Tuning a nanobody against a bacterial lectin

The target is a lectin from Pseudomonadota: MTNTLTPGQSLSKTQSIRSNNNGYELVLQEDGNLVLYRTIDMKALWASGTNGKAASRVIMQGDGNLVLYGYENHCSNPLWSSNTADHPSSYLILQDDGNLVIYYPKDPTWSSNTAS

The starting nanobody, numbered sequentially along its chain: QVQLVETGGGLVQAGGSLRLSCVASGGSSIINNEGWFRQAPGKERDFVAGILTSSGSIYYQDSVKGRFTISRDNAKNTVYLQMNSLKPEDTAVYYCKALIYDKGRLRVEEEVWGRGTLVTVSS

The predicted pose of the binder on its target:
């Protein structure tokens, strides 16, 4: 079980990610809701509010938007999103403190210093 | 209108075993999670064990890990709690709980509780 969704990765119904300390689980439920649970007592801490919708998958898109898609009438349609487009290569992480966060990586970690 | 009915409680000697059953019936609801809670005299209702039904993930209170086992029979719509190595401090009323999404008239998520079954562990 991983604690991240990196660009292009997704969860289908019944799939989940879990924090590294196993204290929290984010699951795309059969009812179409994306829900963050605290595992010590199974309390729902956050949800997308899409229960009852025809959810198919949630994807961490390369543009930095986390989007929950439905599938109806042979078409994918967004049901919920984080509204974080224009942040290329962002990733989702479920942290050991229970926070669900999208980080935008913008700081260089190394350079050849060859820019003119 | 989901109803939960617990069975299997009773009096048992310390070190003994009991198996609780919770049968869910009624309605057109999706069950999002199911579990067992307990309330000892003078205490608040505490989580014991549970299943996130979609992912199949199972969680236990630390004090029961290794002694209690939760399982689910999807065909019978029944969740079980196998309680081994029982201690007097396990004495409580055990409640089955489900978090459901009602696909019918209400179209809302709601908690449903059973009426409870008493477990008494004598020393």
């Amino acid at each position: 079980m991983t604690n991240t969704l990196t660009p292009g990765q997704s969860l289908s119904k019944t799939q989940s990610i879990r924090s590294n300390n196993n204290g929290y689980e984010l699951v795309l439920q059969e009812d179409g809701n994306l829900v963050l649970y605290r595992t010590i007592d199974m309390k729902a801490l956050w949800a997308s509010g899409t229960n009852g919708k025809a959810a198919s998958r949630v994807i961490m898109q390369g543009d930095g938007n986390l989007v929950l898609y439905g599938y109806e009438n042979h078409c994918s349609n967004p049901l919920w999103s984080s509204n974080t487009a224009d942040h290329p290569s962002s990733y989702l992480i479920l942290q050991d403190d229970g926070n669900l966060v999208i980080y935008y990586p913008k700081d260089p970690t190394w350079s050849s210093n060859t820019a003119s | 209108q989901v109803q939960l009915v617990e069975t299997g409680g009773g009096l048992v000697q310390a070190g003994g075993s009991l198996r609780l059953s919770c049968v869910a019936s009624g309605g057109s609801s999706i069950i999002n999670n199911e579990g067992w809670f307990r309330q000892a005299p003078g205490k608040e209702r505490d989580f014991v064990a549970g299943i996130l039904t979609s992912s199949g993930s199972i969680y236990y209170q630390d004090s029961v890990k290794g002694r209690f086992t939760i399982s689910r029979d999807n065909a019978k719509n029944t969740v079980y709690l196998q309680m081994n190595s029982l201690k007097p401090e396990d004495t409580a009323v055990y409640y089955c709980k489900a978090l459901i999404y009602d696909k019918g008239r209400l179209r809302v998520e709601e908690e449903v509780w059973g009426r409870g079954t008493l477990v008494t562990v004598s020393s």

Every structure and binding effect described here is a computed prediction, not a measurement.

The nanobody's Ser57, in CDR2, hydrogen-bonds to target Arg18 and Glu25, while its CDR3 Leu99 grazes target Tyr37. Is Ser57→Ala + Leu99→Phe positive, negative or null for affinity?

Result: Strongly negative, by prediction. The mutant has no reliable pose. Alanine lacks serine's hydrogen-bonding hydroxyl and phenylalanine adds bulk, so either could be responsible.

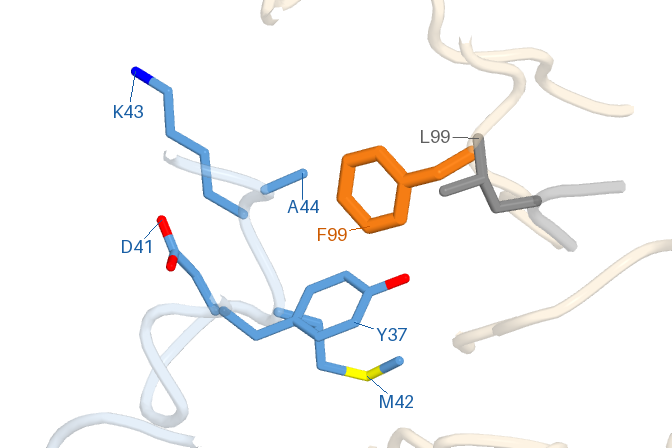
Leu99→Phe near target Tyr37, Met42 and Ala44, with the old side chain gray, the new one orange and target residues blue. Here and below, any dashes link polar atoms that lie close in one sampled model; some don't hold up in repeat predictions, and the text doesn't count them.

In CDR1, the binder's Asn33 rests against target Met42. How does Asn33→Val change binding?

Result: It boosts predicted binding and becomes the baseline. Valine touches target Tyr37 as well as Met42, although binder Tyr101 leaves target Asp31. A small hydrophobic side chain probably suits this greasy patch better than an amide.

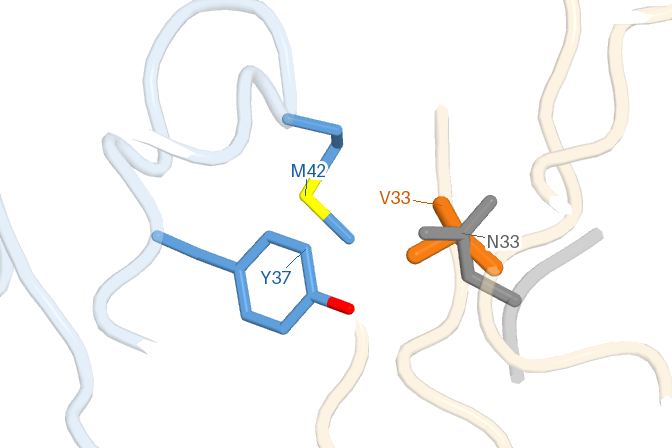
Asn33→Val with target Tyr37 and Met42.

Gly50 in CDR2 skims target Met42, and the backbone of CDR3's Arg107 hydrogen-bonds to target Asn51. Does Gly50→Tyr + Arg107→Tyr strengthen or weaken the complex?

Result: It weakens the modelled complex greatly. Tyr50 meets target Asp41 and Met42, bonding to the Asp41 backbone, but framework Phe47 loses both residues. Tyr107 has no lasting contact, while Tyr101 regains target Asp31. The ring at 50 may simply displace an existing contact.

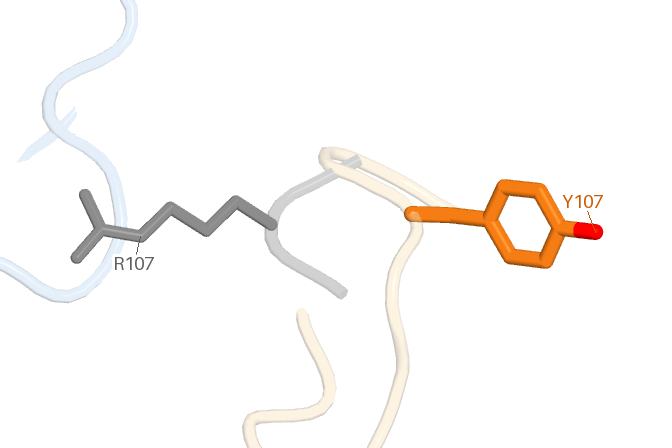
Arg107→Tyr, with the old binder laid onto the new pose and no target residue near enough to draw.

CDR2's Ser55 hydrogen-bonds to target Glu25, and CDR3's Val108 brushes target Asn51. How would you rate Ser55→Glu + Val108→Gln for affinity?

Result: Predicted to be very negative. No convincing pose emerges. Replacing a hydrogen-bond donor with a longer, acidic side chain beside target Glu25 is a plausible cause, though Gln108 may contribute.

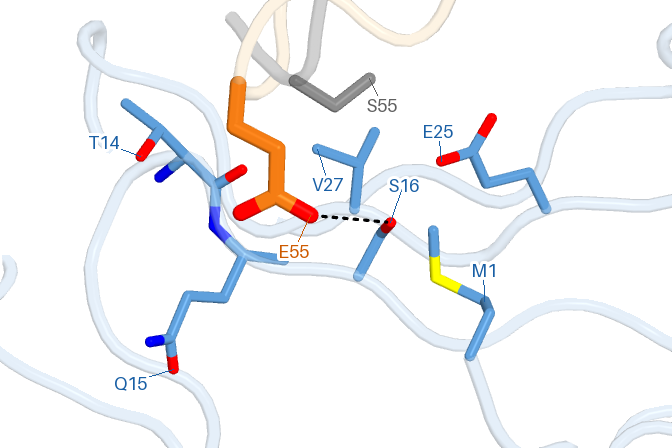
Ser55→Glu near target Thr14, Ser16, Glu25 and Val27.

Ser54 in CDR2 lies against target Gln29 and hydrogen-bonds to the target's Glu30 backbone, while binder Leu99 grazes target Tyr37. What does Ser54→Gly + Leu99→Arg do to binding?

Result: It severely erodes computed binding. The mutant's placement is uncertain. Glycine removes a side chain and may loosen the loop, but this pair cannot separate the two swaps.

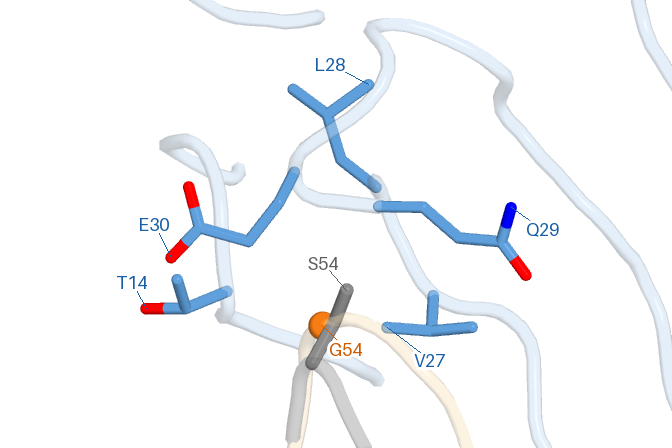
Ser54→Gly near target Val27, Gln29 and Glu30.

CDR1's Asn32 hydrogen-bonds to target Gln29 and Asp31, and binder Ser55 to target Glu25. Is the complex stronger or weaker with Asn32→Tyr + Ser55→Tyr?

Result: Much weaker, as predicted, with no dependable pose. Both swaps put large rings where compact polar groups were, perhaps disrupting closely spaced hydrogen bonds.

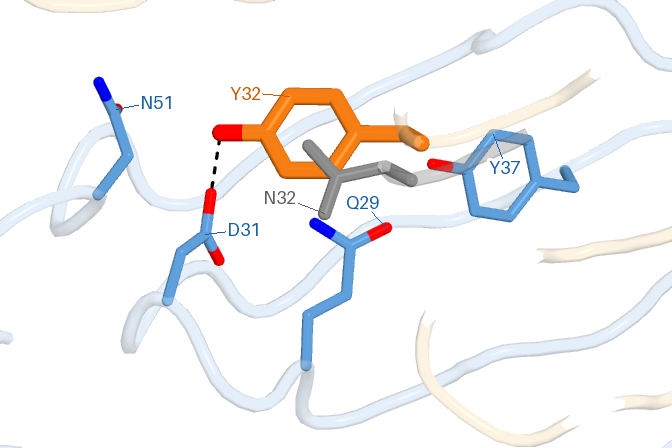
Asn32→Tyr near target Gln29, Asp31, Tyr37 and Asn51.

Binder Ser54 sits against target Gln29 and the Glu30 backbone. Is Ser54→Tyr alone positive, negative or null?

Result: Heavily negative for expected affinity. This single swap is enough to leave the pose unresolved, suggesting that the site fits serine closely and cannot take a ring.

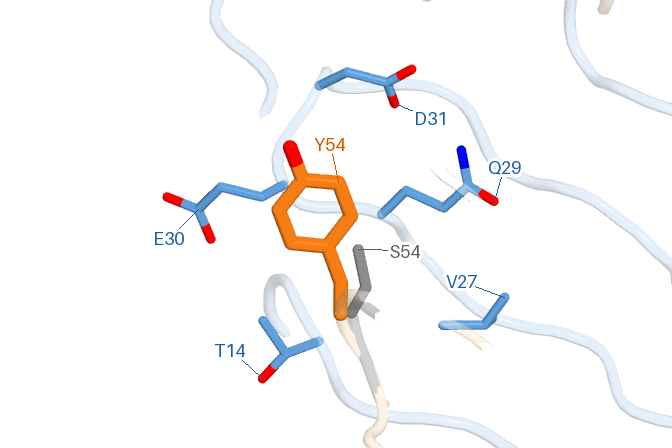
Ser54→Tyr near target Thr14, Val27, Gln29 and Glu30.

Ile30 in CDR1 leans on target Asp31, and binder Ser55 bonds to target Glu25. How does Ile30→His + Ser55→Lys affect binding?

Result: It erodes predicted binding badly, and no trustworthy pose appears. Lysine complements Glu25 in charge but may be too long for serine's place. The histidine's share is unknown.

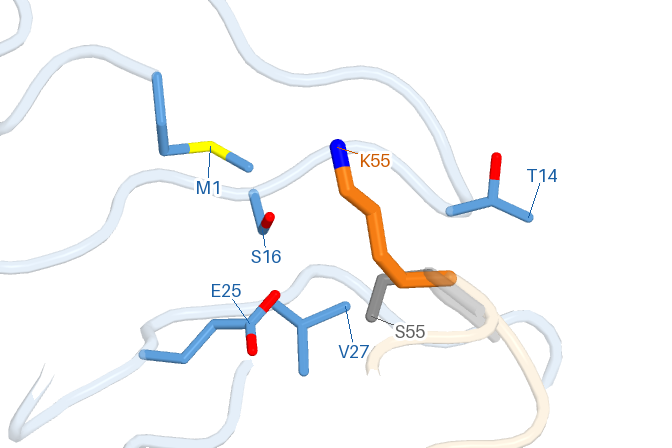
Ser55→Lys near target Thr14, Ser16, Glu25 and Val27.

In CDR3, Leu99 grazes target Tyr37 and Arg107 bonds through its backbone to target Asn51. Does Leu99→Arg + Arg107→Gly strengthen or weaken the complex?

Result: It strengthens the computed complex, and both swaps join the baseline. Arg99 lightly touches target Tyr37 and Ala44, Gly107 skims target Gly49 and Asn51, and binder Tyr101 returns to target Asp31. These light contacts hardly explain the gain. Since arginine works at 99 here, Ser54→Gly looks the likelier cause of that earlier pair's loss.

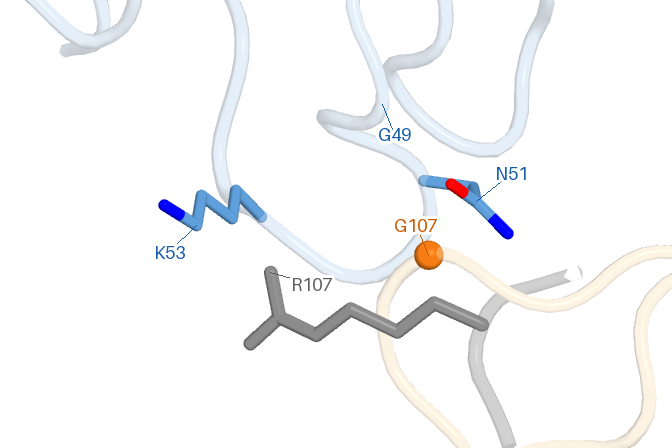
Arg107→Gly near target Gly49, Asn51 and Lys53.

CDR2's Ile51 only just reaches target Met42. How would you rate Ile51→Phe for affinity?

Result: Negative, the prediction says. Phenylalanine makes no more contact with Met42, and binder Glu109 gains a hydrogen bond to target Asn51. The contacts leave the decline unexplained.

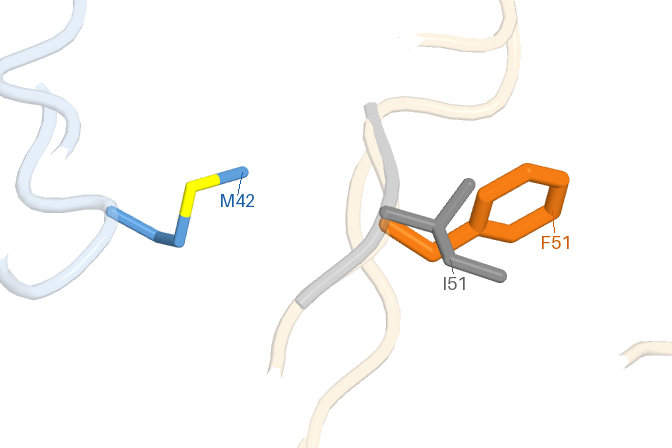
Ile51→Phe with target Met42.

Lys97 in CDR3 has no persistent contact with the target. What does Lys97→Trp do to binding?

Result: It leaves predicted binding about as is, and the baseline stays. Tryptophan settles against target Met42, but extra contact need not bring a net gain.

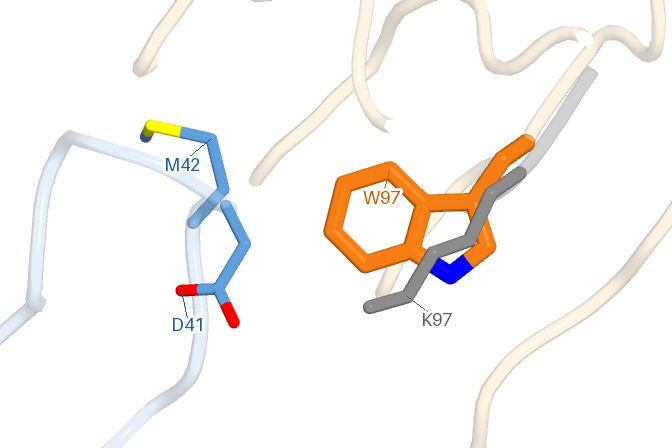
Lys97→Trp near target Asp41 and Met42.

Binder Ser55 hydrogen-bonds to target Glu25. Does Ser55→Arg on its own strengthen or weaken the complex?

Result: It weakens the predicted complex sharply. Arginine bonds to target Ser16 instead of Glu25, and binder Glu109 loses a hydrogen bond to target Gln29. With glutamate, tyrosine and lysine also appearing in poorer mutants, size seems to matter more here than charge.

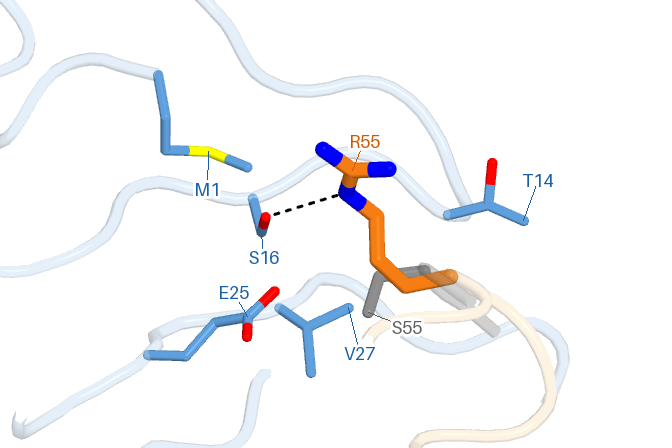
Ser55→Arg near target Ser16, Glu25 and Val27.

CDR2's Leu52 nestles against target Glu25, Tyr37 and Met42, and in this baseline the binder's Val108 backbone bonds to target Asn51. Is Leu52→Ile + Val108→Pro positive, negative or null?

Result: Positive for predicted affinity, making this the new baseline. Ile52 keeps the same partners, Pro108 only brushes Asn51, and binder Arg99 now rests on target Tyr37. Isoleucine may fit more snugly, or proline may stiffen CDR3, but neither is tested alone.

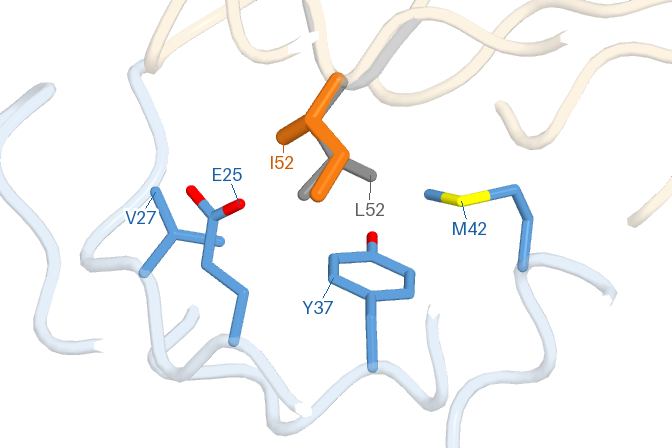
Leu52→Ile with target Glu25, Val27, Tyr37 and Met42.

The binder's Gly107 backbone now bonds to target Asn51. Its CDR3 neighbor Glu109 hydrogen-bonds to the target's Gln29 and Asn33, close to the like-charged Asp31. How does Gly107→Val + Glu109→Val change binding?

Result: It erodes modelled binding. Neither valine holds a contact, and binder Arg99 leaves target Tyr37, though binder Asn32 gains a bond to target Gln29. The lost hydrogen bonds probably outweigh any relief from charge repulsion.

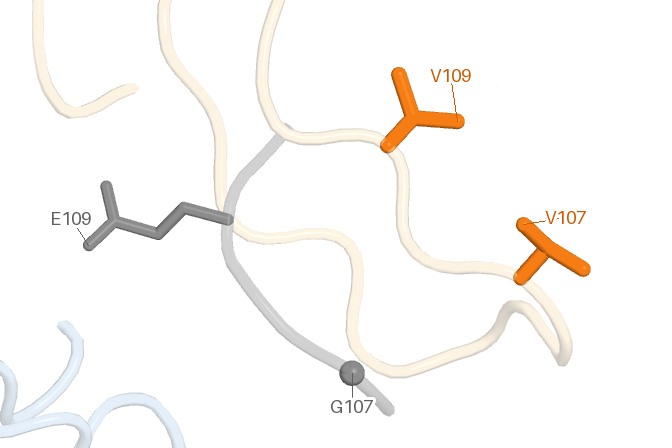
Glu109→Val + Gly107→Val, with the old binder laid onto the new pose and no target residue close enough to show.

Binder Arg99 lies against target Tyr37. Is the complex stronger or weaker with Arg99→Ser?

Result: Weaker, by computation. Serine makes no stable contact. Binder Glu109 trades its bond to the target's Asn33 for one to Tyr37, and binder Asn32 bonds to target Gln29. Arginine's reach probably lets it lie against the aromatic ring in a way serine cannot.

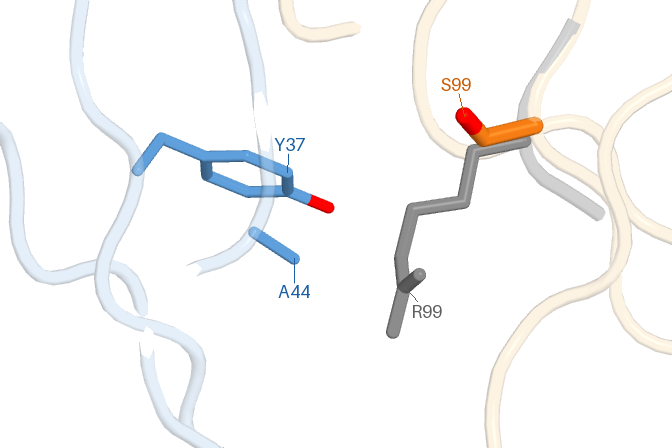
Arg99→Ser near target Tyr37 and Ala44.

Binder Val33 sits on target Tyr37 and Met42, and the binder's Gly107 backbone bonds to target Asn51. How would you rate Val33→Ile + Gly107→Arg?

Result: Deeply negative for expected affinity. Ile33 loses both partners and Arg107 merely grazes Asn51. Binder Asn32 stops packing against target Gln29, and binder Arg99 against target Tyr37. The spread of these losses suggests that the nanobody has shifted.

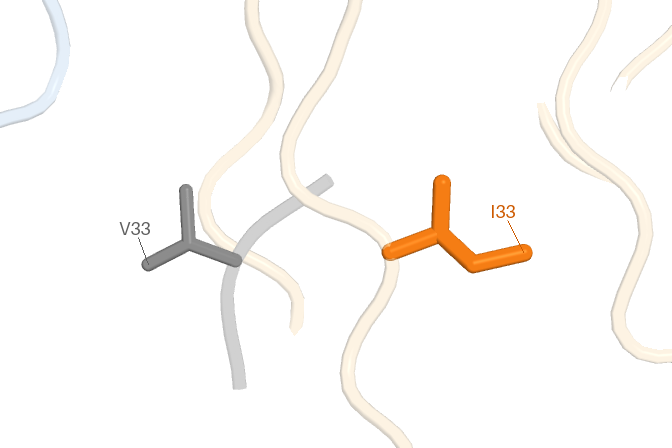
Val33→Ile, with the old binder laid onto the new pose and no target residue within drawing range.

Binder Ser54 meets target Gln29 and the Glu30 backbone, while binder Arg99 rests on target Tyr37. What does Ser54→Gln + Arg99→Val do to binding?

Result: It cuts predicted binding steeply. Gln54 keeps serine's contacts and also presses on Glu30, but Val99 only skims target Met42. Framework Phe37 picks up target Asp41, and binder Glu109 loses its bond to the target's Asn33. Giving up arginine probably costs something, and the longer glutamine may add strain.

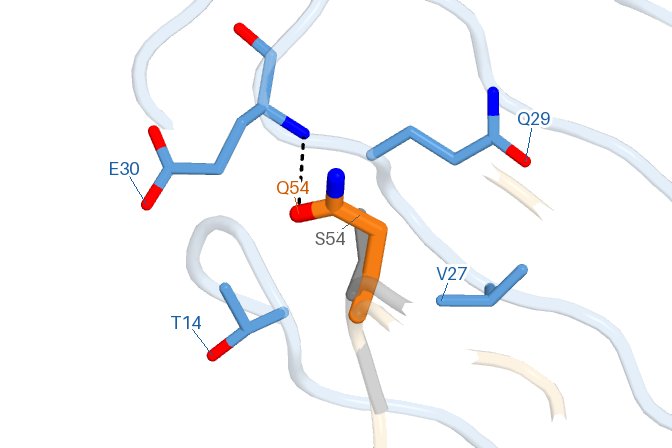
Ser54→Gln near target Val27, Gln29 and Glu30.

Binder Val33 packs against target Tyr37 and Met42. Does Val33→Ile by itself strengthen or weaken the complex?

Result: It weakens the modelled complex drastically, even with Gly107 retained. Isoleucine keeps no firm contact, binder Asn32 loses target Gln29 and Asp31, and binder Arg99 loses target Tyr37. One extra carbon appears to be more than this spot can hold.

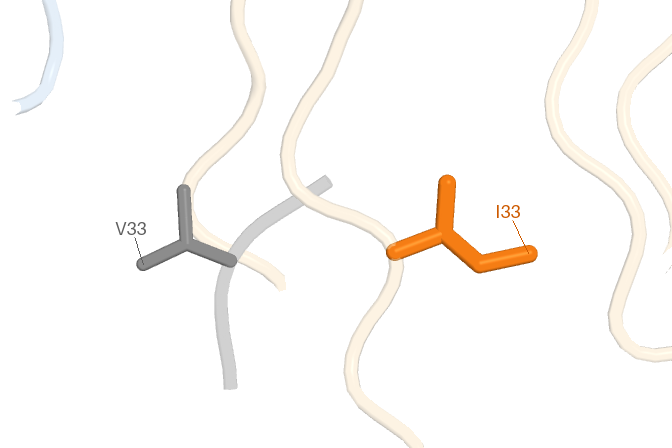
Val33→Ile, with the old binder overlaid on the new pose and no target residue near enough to include.

The best design carries Asn33→Val + Leu52→Ile + Leu99→Arg + Arg107→Gly + Val108→Pro. It has a confidently modelled interface and is predicted to bind far better than the start.

Its sequence is: QVQLVETGGGLVQAGGSLRLSCVASGGSSIINVEGWFRQAPGKERDFVAGIITSSGSIYYQDSVKGRFTISRDNAKNTVYLQMNSLKPEDTAVYYCKARIYDKGRLGPEEEVWGRGTLVTVSS

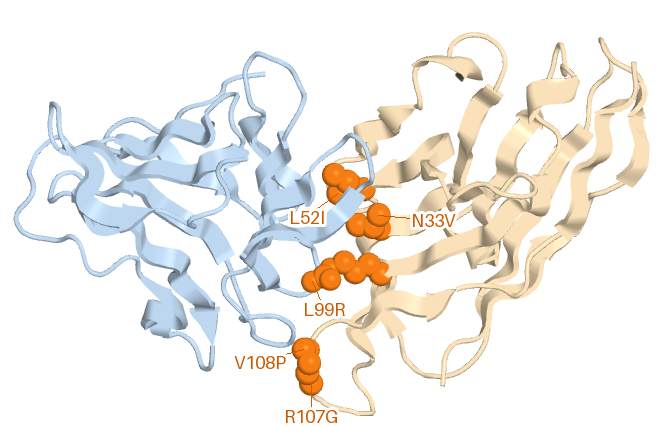
The whole final complex, with the target pale blue, the binder pale orange and side chains that differ from the start as orange spheres.

So what does this lectin want? The predictions favor closely fitted hydrophobic side chains over its Tyr37 and Met42: valine at binder position 33 and isoleucine or leucine at 52, with framework Phe47 covering target Ile40, Asp41 and Met42. Arginine at binder position 99 adds reach to Tyr37.

Around that patch, they favor keeping the binder's polar network: Ser55 to target Glu25, Ser57 and Tyr59 to target Arg18 and Glu25, Ser54 to the target's Glu30 backbone, Asn32 to target Asp31, and Glu109 to the target's Gln29 and Asn33. Binder Ile30 and Tyr101 flank target Asp31, while Gly107, next to Pro108, offers its backbone to target Asn51.

They disfavor bulk at binder positions 33, 51, 54 and 55, and shortening Arg99. Mutants that remove the hydrogen-bonding groups of Ser54, Ser57 or Glu109 also fare worse, though always alongside another swap. On this surface, a close fit appears to count for more than added size or an opposite charge.